The target was a bacterial ribosomal protein eL8/eL30/eS12/Gadd45 domain-containing protein.

Target sequence: MSSEKNRRTANLLSICIKAGKTVRGFDSAVEAVRDGTACCVLTASDSSEKTVKEVGFYCGKFGIRHFRTELSKFDIGRLCGKETGVVAVTDKGFADGFERIISDGSQ

Starting antibody Fv, with heavy and light chains each numbered sequentially: VH: QVQLVQSGAEVKKPGASVKVSCKASGYTFLSYVINWMRQAPGQGLEWMGWILPEFNIKTYADKFQGRVTFTLDTSISTAYMELSRLRSDDTAVYYCARWAIDFGSSFDYWGQGTLVTVSS VL: DVVMTQSPLSLPVTLGQPASISCRSSQSVVLGNGEDELHWYLQKPGQSPQLLIYLASNRGSGVPDRFSGSGSGTDFTLKISRVEAEDVGVYYCMQGATTEDTFGQGTKLEIK

Every structure and every verdict on binding here came from a computed prediction, not a measurement.

The first design carried heavy S31E, at a CDR-H1 serine with no steady target contact. It was predicted to strengthen binding and became the best design so far. The glutamate formed a salt bridge with target R7, which may have outweighed the like charge of nearby target E4.

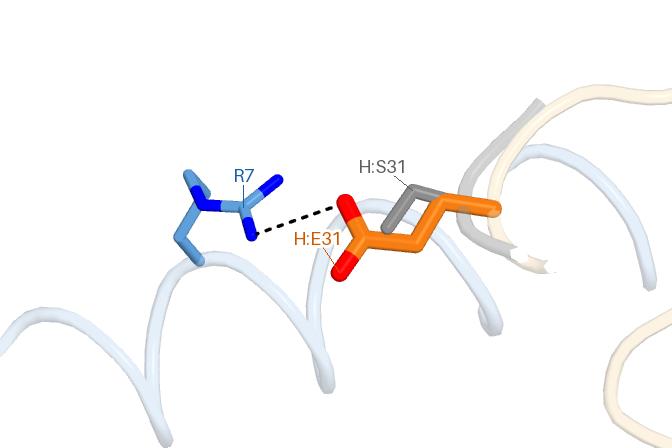
Heavy S31E beside target R7, with the old side chain gray, the new one orange and the target blue. Dashes in these pictures mark polar contacts in a single prediction; the text follows the consensus of the predictions, so the two can differ.

Next came heavy E54W with light T98Q. The glutamate had formed a salt bridge with target R8, and the threonine a backbone hydrogen bond with target K18. The pair came out behind in the prediction. Glutamine kept the backbone bond, while tryptophan lay against target R8 and I101, and heavy F55 lost touch with the latter. Giving up the charge at heavy 54 was a plausible cost, even though heavy E31 now paired with target R8.

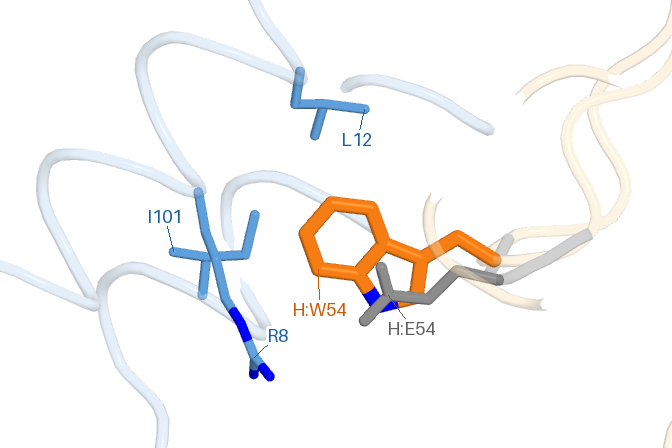
Heavy E54W with target R8, L12 and I101.

Light L31A/G32A changed a CDR-L1 leucine with no steady contact and a glycine that grazed target G81. This design came out ahead in the prediction, and both mutations were kept. Light A31 stayed clear of the target, but light A32 made a backbone-to-backbone hydrogen bond with target G81, and light N33 settled against target L79. The alanines may together have steadied the loop.

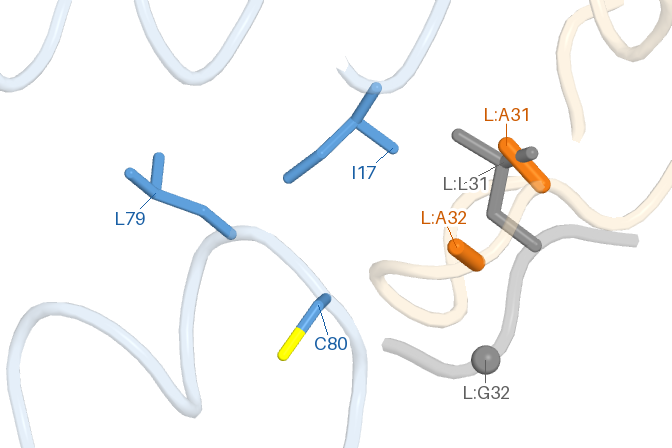
Light L31A/G32A near target I17, L79 and C80, with the old binder laid onto the new pose.

Heavy I57T/I101N replaced two isoleucines, the first resting on target G93 and F94, the second on target I15. Predicted binding weakened sharply. Threonine kept the same partners, but asparagine left target I15 and only brushed target N11. Polar side chains probably suited these nonpolar surfaces poorly, though neither mutation was tested alone.

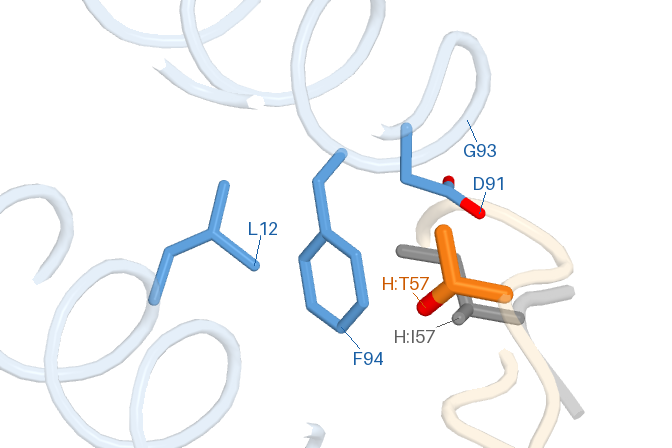
Heavy I57T with target L12, D91, G93 and F94.

Heavy S105A and light T98P both involved target K18, which the serine touched lightly and the threonine held through a backbone hydrogen bond. The design fell behind in the prediction. Alanine packed against the lysine, but the hydrogen bond vanished, along with light-chain contacts to target A19, L79 and G81. Proline, which restricts the backbone and has no amide hydrogen, may have distorted CDR-L3.

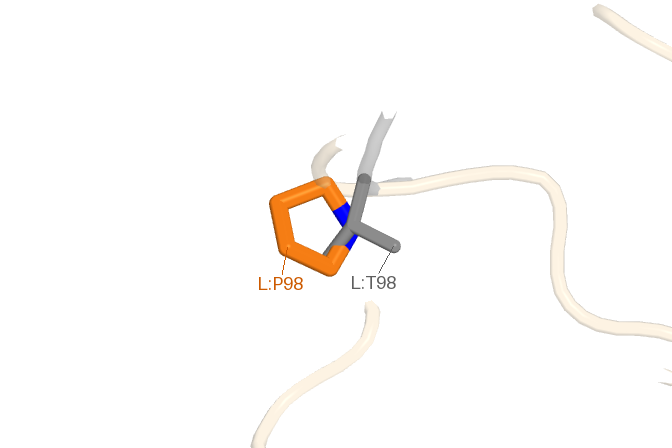
Light T98P, with no target residue close enough to draw.

Heavy E31G removed the glutamate that paired with target R7 and sat near target E4. Predicted binding hardly moved, and the glutamate stayed. Glycine made no steady contact, while heavy I101 picked up target S14. The salt bridge therefore looked dispensable, and it may not have explained the earlier gain over serine.

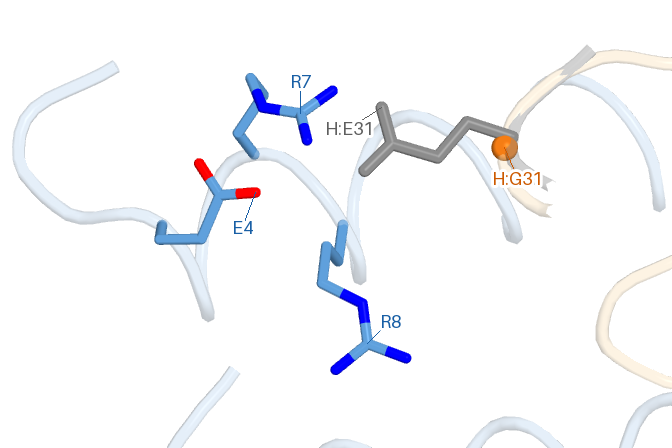
Heavy E31G with target E4, R7 and R8.

Another design combined heavy W99D with light A32W. The old tryptophan had covered target I15 and K18, and the alanine had bonded to the backbone of target G81. The combination was predicted to weaken binding. Aspartate found no steady partner, while the new tryptophan traded the backbone bond for packing against target I17, L79 and C80. Either a charge near the hydrophobic patch or extra bulk in CDR-L1 could have been responsible.

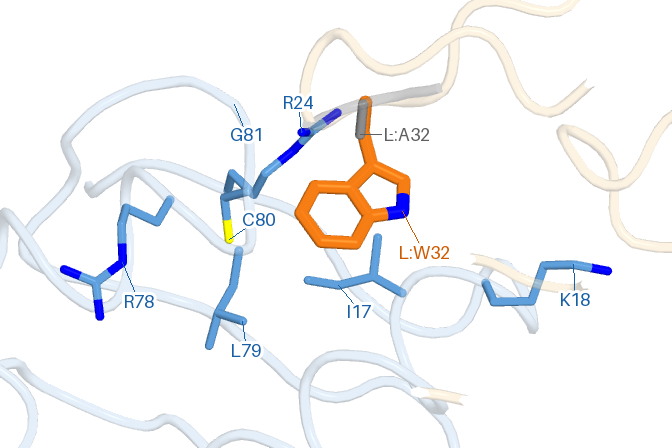
Light A32W with target I17, K18, R24 and R78 through G81.

Heavy S105A then appeared alone, at the serine that skimmed target K18. It came out level in the prediction and was not kept. Alanine again packed against the lysine, so either small residue seemed acceptable. That pointed to light T98P as the likely liability in the earlier pair.

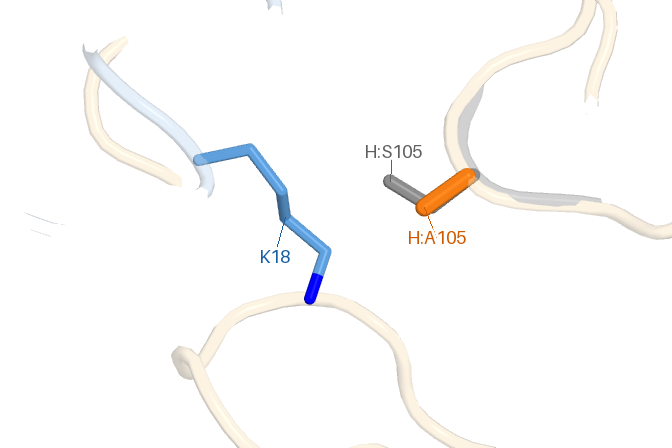
Heavy S105A beside target K18.

Heavy F103L with light T99V changed a phenylalanine without a steady contact and a threonine lying against target A19. The prediction was essentially unchanged, and neither was adopted. Leucine likewise found no partner, and valine, close to threonine in shape, preserved the contact. The threonine hydroxyl apparently mattered little.

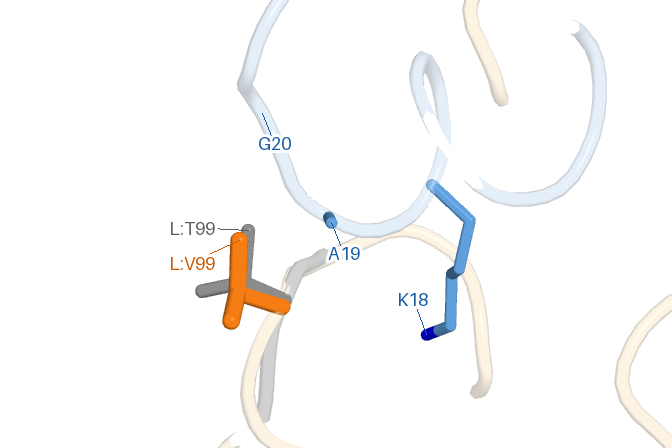
Light T99V with target K18, A19 and G20.

Heavy I101L and light A32I altered the isoleucine on target I15 and the alanine bonded to target G81. In the prediction, they roughly tied with the best design so far, which stayed in place. Leucine touched target N11 and I15, while the new isoleucine exchanged the backbone bond for contact with target C80. Keeping heavy 101 hydrophobic probably preserved its role.

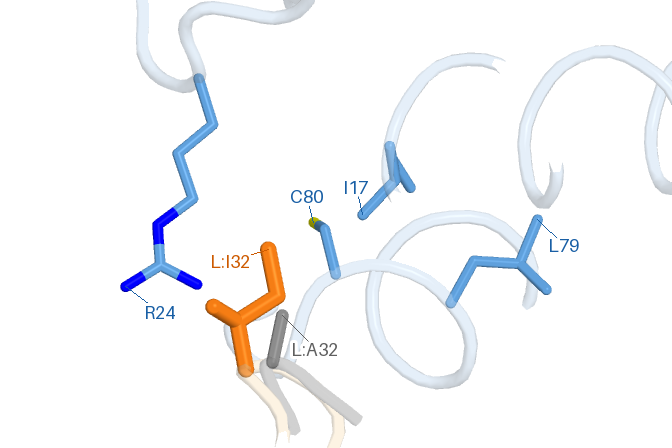
Light A32I with target I17, R24, L79 and C80.

Heavy I57L reshaped the side chain over target G93 and F94. Predicted binding held steady, and isoleucine was retained. Leucine reached the same residues, suggesting that this surface accepted either branching pattern in a hydrophobic side chain of that size.

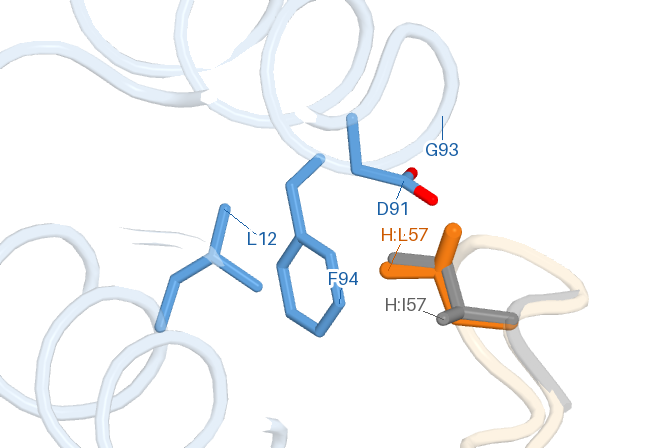
Heavy I57L with target L12, D91, G93 and F94.

Heavy F55T replaced a CDR-H2 ring nestled among target L12, G97, R100 and I101. The mutation was predicted to weaken binding. Threonine reached only target G93, and heavy W50 lost its contact with target I15. A small polar residue apparently could not fill the space the ring had occupied.

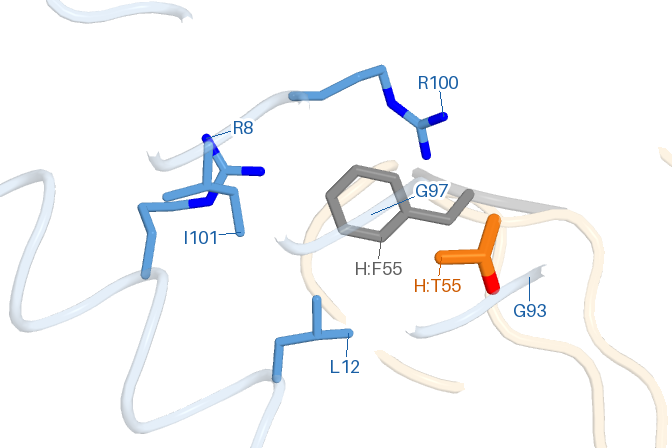
Heavy F55T with target R8, L12, G93, G97, R100 and I101.

Heavy E54I/I57P changed the same loop. The glutamate had paired with target R8 and made a backbone hydrogen bond to target R100, while the isoleucine covered target G93 and F94. This design came out far behind in the prediction. Heavy I54 merely leaned on target R100, and proline kept only target F94. Nearby, heavy W50 traded target I15 for F94, and heavy F55 traded target L12 and I101 for G93. The pair seemed to have unseated the loop, and a new salt bridge from heavy E31 to target R8 did not rescue it.

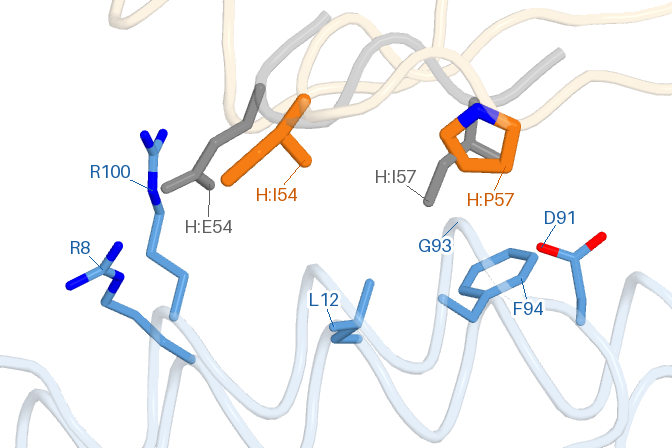
Heavy E54I/I57P with target R8, L12, D91, G93, F94 and R100.

Light A31L/T99P restored leucine at a position with no steady contact and replaced the threonine on target A19. Predicted binding weakened. Leucine remained unengaged, proline still touched target A19, and heavy S105 packed against target K18, but CDR-L1 lost its contacts with target L79 and G81. Either mutation might have shifted that loop, since its hold had also been looser both with the original leucine and in the design containing light T98P.

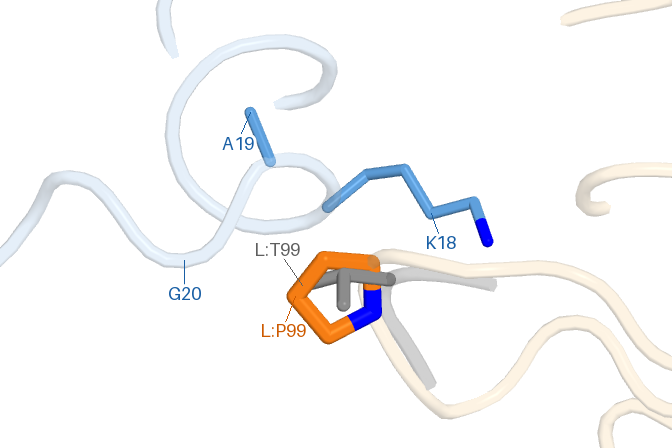
Light T99P with target K18, A19 and G20.

Heavy L52Y/W99M changed a leucine touching target I15 and the tryptophan on target I15 and K18. The pair was predicted to strengthen binding and became the best design so far. Tyrosine spanned target L12 and I15, while methionine only grazed the latter. Heavy S105 packed against target K18, although heavy W50 lost target A19 and heavy F55 lost target R100. The tyrosine's broader coverage was a plausible reason for the gain, but neither mutation was isolated.

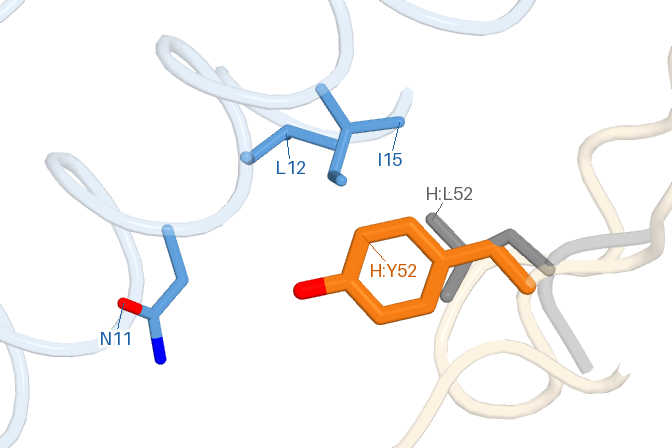
Heavy L52Y with target N11, L12 and I15.

Light A32L/T99R replaced the alanine, which now touched target C80 as well as bonding to target G81, and the threonine on target A19. The prediction showed no clear change, so neither was carried forward. Leucine lay against target I17 and C80 without the backbone bond, and arginine brushed target K18 and A19. The added packing may have offset what was lost.

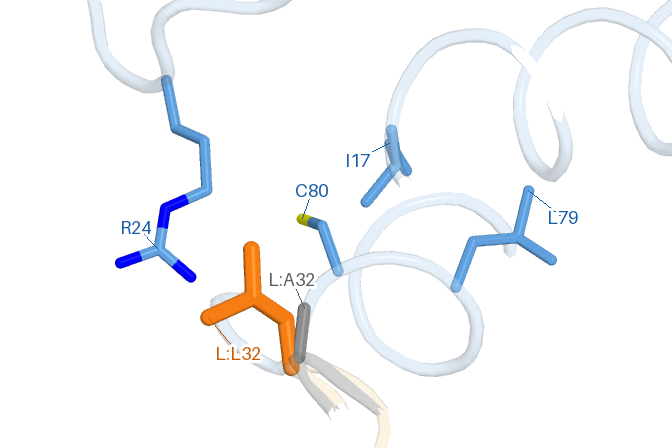
Light A32L with target I17, R24, L79 and C80.

Light T99R was also tried alone, again replacing the threonine against target A19. It came out about even in the prediction, and threonine stayed. Arginine made only glancing contact with target K18 and A19, suggesting that close packing here contributed little.

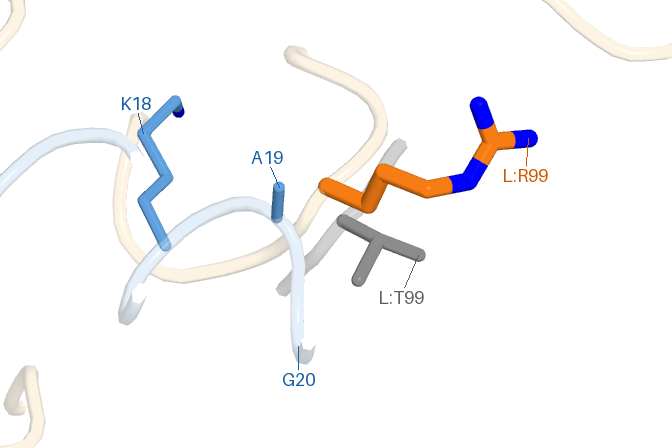
Light T99R with target K18, A19 and G20.

The best design overall combined heavy S31E/L52Y/W99M with light L31A/G32A. It came out far ahead of the start in the prediction, with a confidently modelled interface.

Final sequence: VH: QVQLVQSGAEVKKPGASVKVSCKASGYTFLEYVINWMRQAPGQGLEWMGWIYPEFNIKTYADKFQGRVTFTLDTSISTAYMELSRLRSDDTAVYYCARMAIDFGSSFDYWGQGTLVTVSS VL: DVVMTQSPLSLPVTLGQPASISCRSSQSVVAANGEDELHWYLQKPGQSPQLLIYLASNRGSGVPDRFSGSGSGTDFTLKISRVEAEDVGVYYCMQGATTEDTFGQGTKLEIK

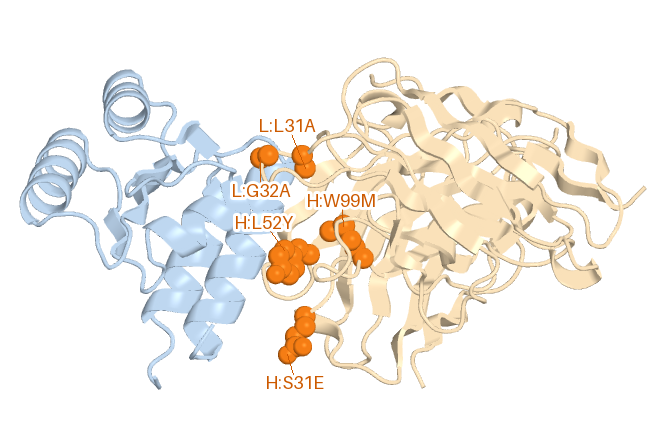
The whole final complex, with the target pale blue, the binder pale orange and side chains that differ from the start as orange spheres.

Against this target, the predictions favored hydrophobic coverage of the helical surface around target L12 and I15, supplied by heavy V33, W50, Y52, F55 and I101. They favored a large ring over threonine at heavy 55, and accepted isoleucine or leucine both at heavy 101 and at heavy 57, which covered target G93 and F94. Tryptophan at heavy 99 could give way to methionine, at least alongside heavy Y52.

Around that patch, the favored designs kept an acidic heavy E54 facing target R8. They held target K18 with a salt bridge from light D101, backbone hydrogen bonds from light G96 and T98, and a small residue at heavy 105. Alanines at light 31 and 32 suited the stretch from target L79 to G81, though designs with leucine or isoleucine at light 32 did about as well. Heavy 31 and light 99 also allowed some variety.

The predictions argued against putting small polar or charged residues on the hydrophobic patch, trading heavy E54 for a hydrophobic residue, and placing proline in the contacting loops. Most of those warnings came from paired mutations, so they applied most firmly to the combinations tried.